# A nanobody interface on the enamine deaminase RidA

The target was an alphaproteobacterial RidA of the YjgF/YER057c/UK114 family, an enzyme that clears reactive enamine intermediates. The site comprised helical residues, an adjoining glycine-containing loop and nearby charged side chains.

Target sequence: MTTTTHDPDTVPNLGIPTFTQGLMVEGVKDWFVLSGQIGLKADGTLAGRDTESQIRQAFANIANLLADAGLGLDDLVFLRFYLTDPADIPTMRTTRNDFLGSRKVPSTLLVITALANPDWTVEIEAVAARR

Starting nanobody: QVQLVESGGGLVQPGGSLRLSCAASGFTFNGYAMSWVRQAPGEGFEWVSSINVFGTIYDGDSAKGRFTTSRDDAKNTLYLQMSNLQPEDTGVYYCATGAGFSSNGRFGSWGQGTQVTVSS

Predicted structure:
């Protein structure tokens, strides 16, 4: 599987180190589509009431789902972030950079009115591809 | 291309210890959960243990209390410290990417394995 980032000067440069405007993925054998992950631990309890704890737990759930499929973080091809409070946008940017490292993944970040439970302050959708 | 190369196997007496290593290349090691899986002669594969990208360790029944999994991300190396080895631990030990947490789980890339023989 080969990936190529596409960031032409005809589309804005957002200056986000873990972001690319487009990702071409060639030679895909399998798609792995993940349900949106919330900040719940495996035992069903919330990792914390603060958004940072929920973001970090949602990423941990994504990593464990990828691992169950024999995949890793290099296999992520798309992320969508939902927050319920715009004040948490800087926290999401920091935690996504910590999680992704040097990886560049196309993504969308939205602030929405609510998630399915009012105590949930973040949900993260992911798509991965295998070579 | 992903390469996983196991080493450290050998012949040991019951009650003995071994340390297995798995050298990884061709992928970003710190972005993958890693697992040890073994196969006894004439048997299927048995999950031994996994370590996720955050360093959390998940042990199978055979590993609990006797084996310790660790990773060194700076050296791209996965380790299995085995102690109190018994004849039932005899088999080929494989390093694999991913973790089989669920019944439908599967591993990604596999090494060629290293032989562990506990004679009694």
């Amino acid at each position: 599987m080969t990936t190529t980032t596409h960031d032409p000067d005809t589309v804005p440069n957002l200056g986000i180190p873990t972001f690319t405007q487009g990702l071409m993925v060639e030679g895909v054998k399998d798609w792995f589509v993940l349900s949106g992950q919330i900040g719940l631990k495996a035992d069903g309890t919330l990792a914390g009431r603060d958004t940072e704890s929920q973001i970090r737990q949602a990423f941990a759930n994504i990593a464990n789902l990828l691992a169950d499929a024999g995949l890793g973080l290099d296999d992520l091809v798309f992320l969508r972030f939902y927050l319920t409070d715009p004040a948490d946008i800087p926290t999401m940017r920091t935690t996504r950079n910590d999680f992704l490292g040097s990886r560049k993944v196309p993504s969308t970040l939205l602030v929405i009115t609510a998630l399915a439970n009012p105590d949930w302050t973040v949900e993260i959708e992911a798509v991965a591809a295998r070579r | 291309q992903v390469q996983l190369v196991e080493s450290g196997g050998g012949l040991v007496q019951p009650g003995g210890s071994l340390r297995l290593s798995c050298a990884a290349s061709g992928f970003t090691f710190n972005g993958y959960a890693m697992s040890w899986v073994r196969q006894a002669p004439g048997e299927g594969f048995e999950w031994v243990s996994s370590i996720n990208v955050f360093g959390t360790i998940y042990d199978g029944d055979s590993a609990k209390g006797r084996f310790t999994t660790s990773r060194d991300d700076a050296k791209n190396t996965l380790y299995l410290q085995m102690s109190n080895l018994q004849p039932e631990d005899t088999g080929v030990y494989y390093c694999a990417t991913g973790a089989g947490f669920s019944s439908n789980g599967r591993f990604g890339s596999w090494g060629q394995g290293t032989q562990v023989t506990v004679s009694s």

Residues are numbered sequentially along each chain, not by an antibody scheme. All structures and effects on binding reported here were computed, not measured. Each candidate was made by editing the best nanobody so far, termed the reference, and was compared with it.

## CDR2 and CDR3 along the target helix

The first candidate carried N52Y in CDR2, where Asn52 had hydrogen-bonded to target Asn64. The predicted verdict on binding was an improvement, and the edit was kept. Tyr52 lay against target Asn64 and Ala67, while binder Thr28 gained contact with target Arg103 and binder Phe101 lost its hold on Asn64 and Asp68. A broad ring probably covered this helix face better than a small amide.

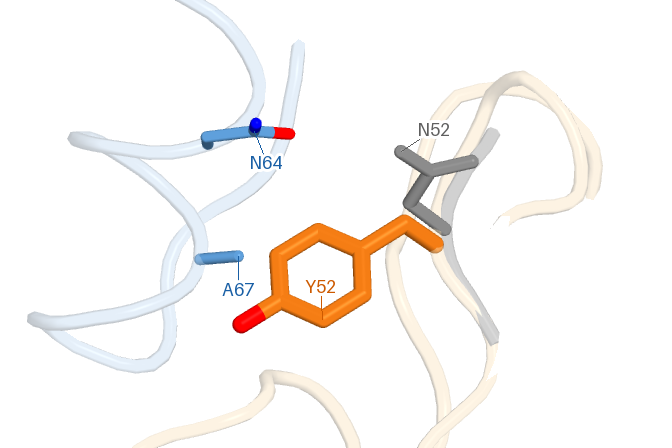
N52Y beside target Asn64 and Ala67, with the old side chain gray, the new one orange and target residues blue. Only one of the repeated predictions is pictured each time, with dashes for its possible hydrogen bonds; the text counts only contacts that most of the models share.

The next candidate combined V53I, G100A and F101Q. Val53 had rested on target Ala63, Gly100 had grazed Ala67 and Asp68, and Phe101 now had no stable contact. Modelled engagement with the target intensified, and all three edits were retained. Ile53 reached target Leu73 as well as Ala63, Ala100 stayed peripheral, and the backbones of binder Gln101 and Ser102 gained hydrogen bonds to target Asp68. Either the added nonpolar contact or a better-seated CDR3 could have been responsible.

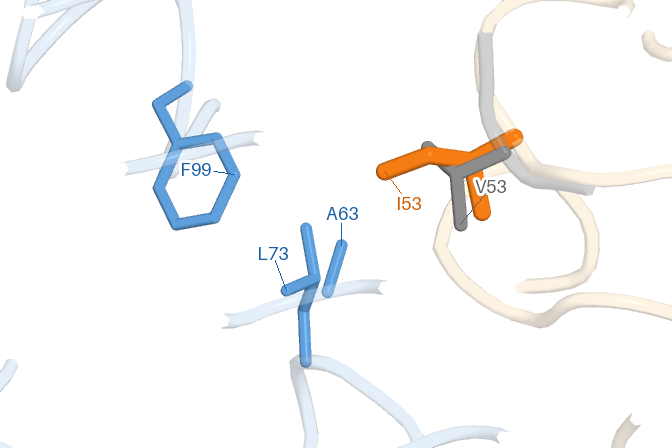
V53I with target Ala63, Leu73 and Phe99.

## Tyr32, the base of CDR3 and the edge of CDR2

Y32I replaced a CDR1 tyrosine that lay across target Leu71, Gly72 and Asp74 and hydrogen-bonded to Asp75. The variant was predicted to lose much affinity and was discarded. Ile32 kept Leu71 and Gly72 but reached neither aspartate, and binder Thr28 left target Arg103. Isoleucine apparently supplied only the nonpolar part of tyrosine's role.

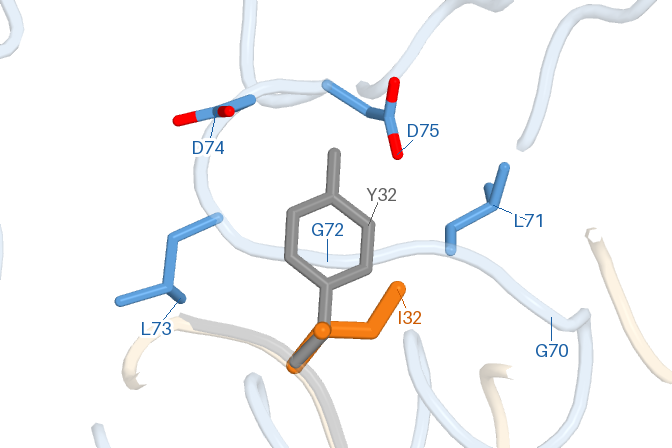
Y32I with the target segment from Gly70 to Asp75.

A99M lengthened a CDR3 residue whose backbone hydrogen-bonded to that of target Ala67. The computed verdict was weaker binding, so Ala99 stayed. The backbone bond survived, but binder Tyr52 lost its contact with Ala67, suggesting that methionine crowded its neighbour without adding anything.

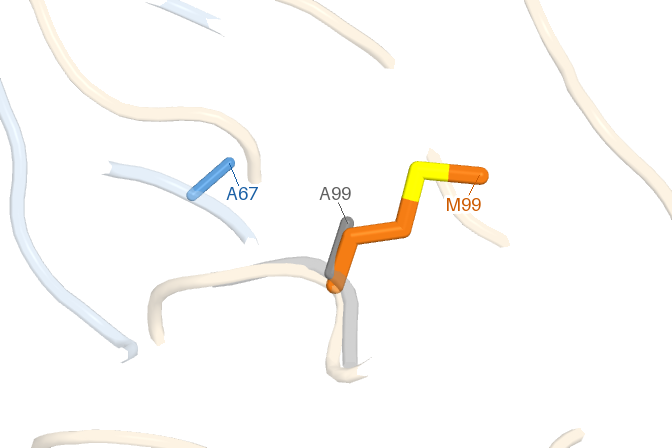
A99M beside target Ala67.

G98E placed an acid where CDR3 had lightly brushed target Ala67 and Gly70. Predicted engagement faded sharply, and the edit was dropped. No reliable binding arrangement emerged. Glycine may have been needed for close approach, although a charge near target Asp68 could also have been unfavorable.

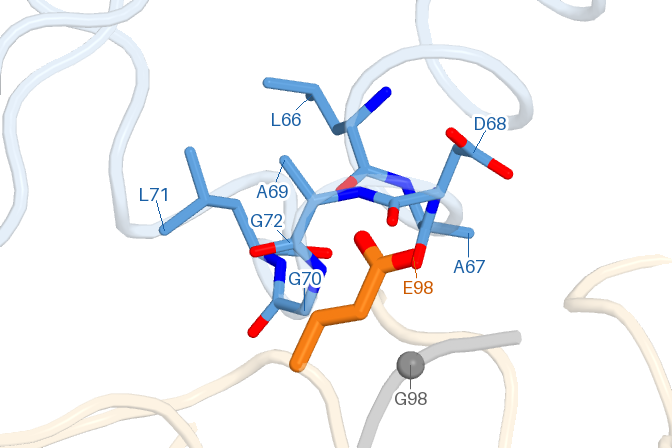
G98E laid onto the reference pose, with target Leu66 through Gly72.

T56E altered a CDR2 position with no lasting target contact. The variant was expected to gain affinity and became the reference. Glu56 made no lasting contact either, so the contacts did not explain the gain.

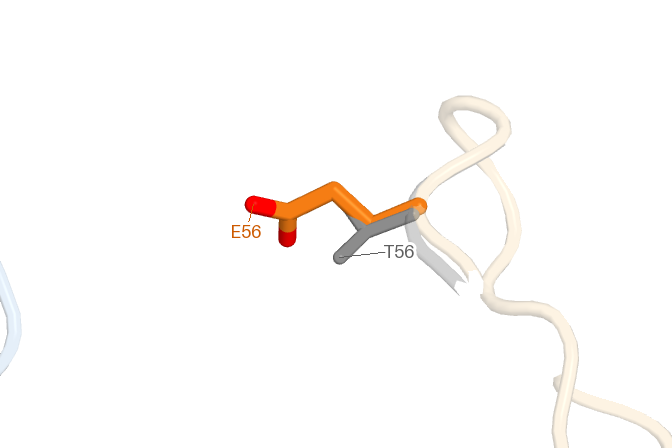
T56E, with no target residue close enough to be drawn.

G98I returned to the glycine near target Ala67 and Gly70, this time with a hydrophobic side chain. The predicted verdict was far poorer binding, and Gly98 remained. Again the binder could not be placed reliably. Since charged and nonpolar replacements behaved alike, limited space or a backbone shape peculiar to glycine was the likelier cause.

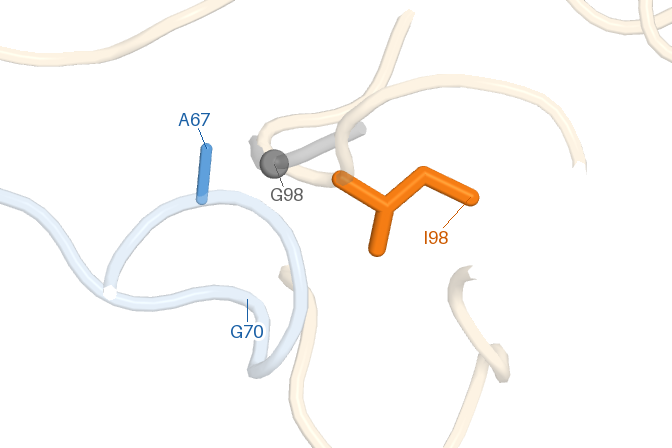
G98I with target Ala67 and Gly70.

Y32L put leucine in place of the tyrosine spanning target Leu71, Gly72, Asp74 and Asp75. Computed engagement fell steeply, and the candidate was set aside. Like isoleucine, Leu32 touched only Leu71 and Gly72. A new contact between binder Ala99 and target Ala67 evidently could not compensate for losing both aspartates.

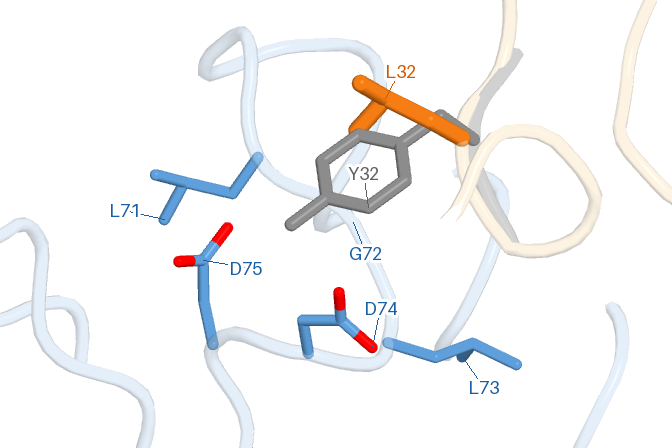
Y32L with target Leu71 through Asp75.

Y32N, at the same tyrosine, was paired with T97D, at a CDR3 threonine that only skimmed target Gly70. The variant was predicted to lose affinity heavily, and neither edit was kept. Asn32 merely grazed target Gly72 and Leu73, while Asp97 stayed marginal. Asparagine was probably too short to stand in for tyrosine, though the added acid may have contributed.

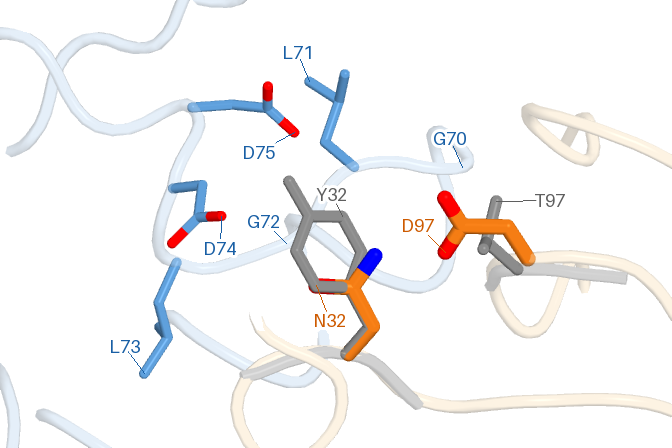
Y32N and T97D with target Gly70 through Asp75.

## CDR1 near target Asp74 and Arg103

F27W enlarged a ring in slight contact with target Asp74. The modelled verdict was weaker binding, and Phe27 was retained. Trp27 remained at the margin, although binder Asn30 gained a hydrogen bond to target Arg103, binder Thr97 gained one to the Gly70 backbone, and binder Tyr32 settled against Asp75. These added contacts left the decline unexplained.

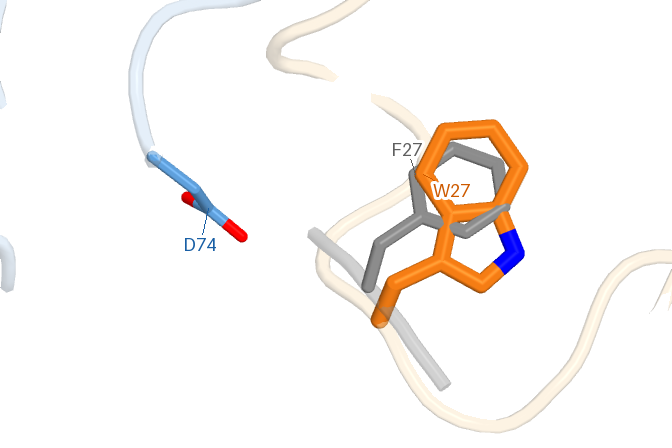
F27W beside target Asp74.

N30D and A100P were introduced together. Binder Asn30 had been just within reach of target Arg103, and Ala100 had brushed Ala67 and Asp68. Predicted engagement intensified, and both edits were carried forward. Binder Asp30 formed a salt bridge with Arg103, whereas Pro100 touched the target as lightly as before. Charge pairing was the visible explanation, but proline might also have helped by stiffening CDR3.

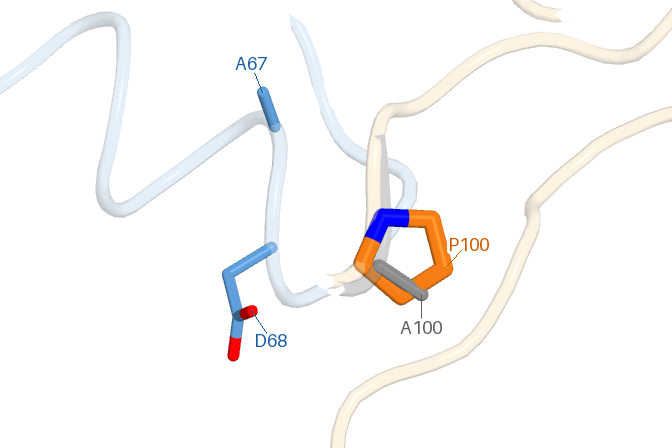
A100P with target Ala67 and Asp68.

Another candidate combined T28R, Y32H and T97L. Thr28 had bonded to target Asp74 through backbone and side chain and leaned on Arg103; Tyr32 had covered Leu71, Gly72 and Asp74 and bonded to Asp75; Thr97 had skimmed Gly70. The variant was expected to lose much affinity and was rejected. It yielded no dependable pose. An arginine beside target Arg103 and a shorter ring at position 32 were both plausible causes, but the three edits could not be separated.

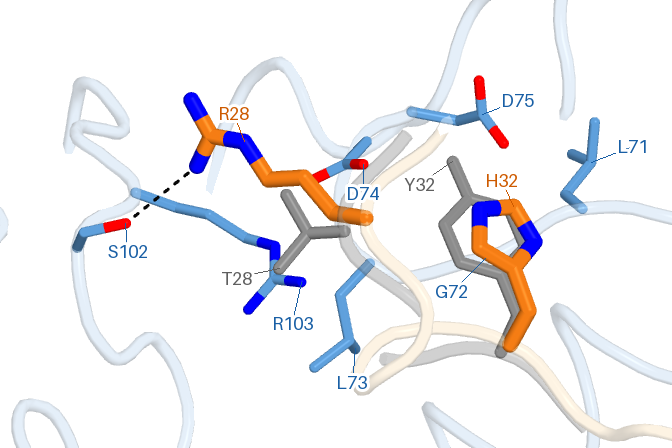
Y32H and T28R with target Leu71 through Asp75, Ser102 and Arg103.

## The CDR3 flank and the junction of CDR1 and CDR2

F107N and G108K changed two CDR3 residues that each lightly touched target Gly70 and Arg130. The predicted verdict was much weaker binding, leaving the reference unchanged. Asn107 hydrogen-bonded to the target's Ala69 backbone and to Arg130, and contacted Gly70 and Leu71, while Lys108 only grazed Gly70. Binder Ile53 regained a contact with target Leu73 that had lapsed in the reference, but binder Gln101 and Ser102 lost their bonds to Asp68. CDR3 seemed to have traded a valuable anchor for lesser contacts.

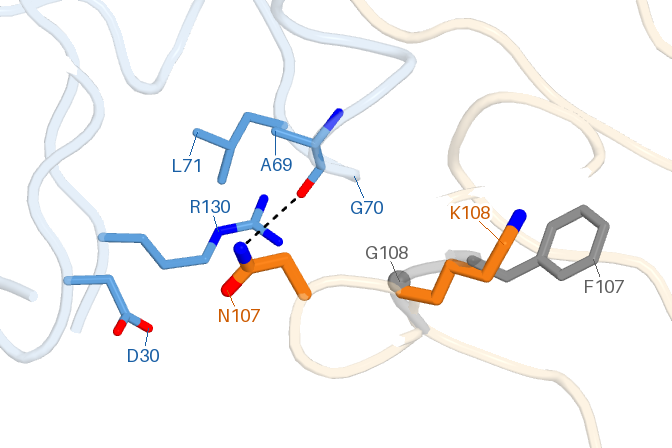
F107N and G108K, with the old binder laid onto the new pose, near target Asp30, Ala69, Gly70, Leu71 and Arg130.

D30S and Y52N replaced the binder aspartate paired with target Arg103 and the tyrosine lying on Asn64 and Ala67. Modelled engagement faded greatly, and both edits were discarded. The pose shifted: Ser30 had no stable partner, Asn52 met target Gly15, and binder Thr28 left Arg103. Removing two supports at once probably unseated the binder, since Asn52 had been compatible with the site in the starting design.

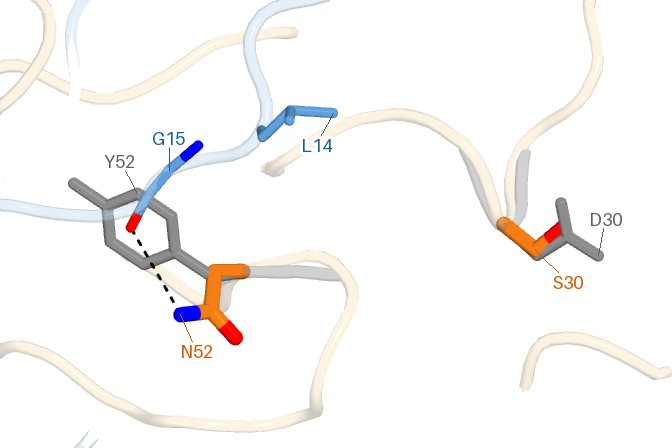
Y52N and D30S, with the old binder laid onto the new pose, near target Leu14 and Gly15.

G31L added a side chain where the CDR1 backbone hydrogen-bonded to that of target Leu73. A large loss of affinity was predicted, and Gly31 stayed. No trustworthy pose was obtained, plausibly because such close backbone pairing left no room for leucine.

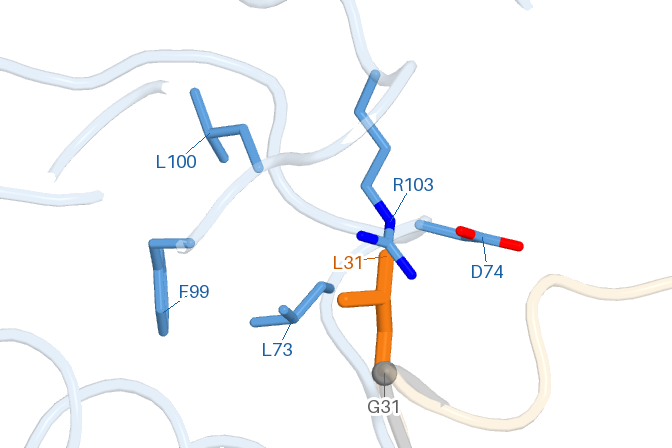
G31L laid onto the reference pose, with target Leu73, Asp74, Phe99, Leu100 and Arg103.

F54H was combined with A99G. Phe54 had nestled against target Ala60 and Phe99, and Ala99 had made a backbone bond to Ala67. The computed verdict was far weaker binding, and neither edit was adopted. His54 had no persistent contact, whereas Gly99 kept the backbone bond and binder Thr97 gained one to target Gly70. Lost hydrophobic contact was the likelier cause, though a looser CDR3 could not be excluded.

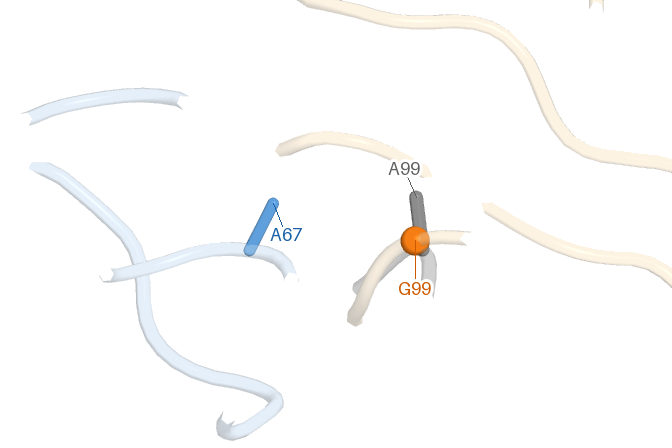
A99G beside target Ala67.

## The interface as a whole

The best design was the reference established by N30D and A100P. It differed from the start by N30D, N52Y, V53I, T56E, G100P and F101Q, had a confidently modelled interface, and was predicted to bind far better.

Final nanobody: QVQLVESGGGLVQPGGSLRLSCAASGFTFDGYAMSWVRQAPGEGFEWVSSIYIFGEIYDGDSAKGRFTTSRDDAKNTLYLQMSNLQPEDTGVYYCATGAPQSSNGRFGSWGQGTQVTVSS

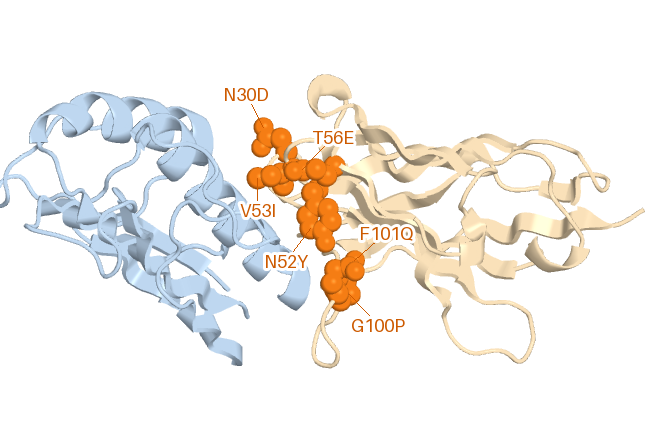
The final complex, with the target pale blue, the binder pale orange and side chains that differ from the start as orange spheres.

In CDR1, the predictions favored tyrosine at position 32, long enough to cover target Leu71 and Gly72 and still bond to Asp75, beside a glycine at 31 pairing with the Leu73 backbone. Binder Thr28 held target Asp74, and an acid at 30 complemented Arg103, though its benefit was never isolated.

In CDR2, they favored broad or hydrophobic side chains: Tyr52 on target Asn64 and Ala67 and, on evidence from combined edits, Ile53 on Ala63 and Phe54 on Ala60 and Phe99. Glu56 was preferred for no visible reason.

In CDR3, they favored glycine at 98, a small residue at 99, and a loop that kept Gln101 and Ser102 bonded to target Asp68. Binder Arg106, never edited, paired with target Asp30 and the Asp68 and Gly70 backbones despite the nearby positive charge of Arg130.

The predictions argued against bulk at binder positions 27, 31, 98 and 99, against shorter substitutes for Tyr32, and against new contacts bought at the expense of the bonds to target Asp68.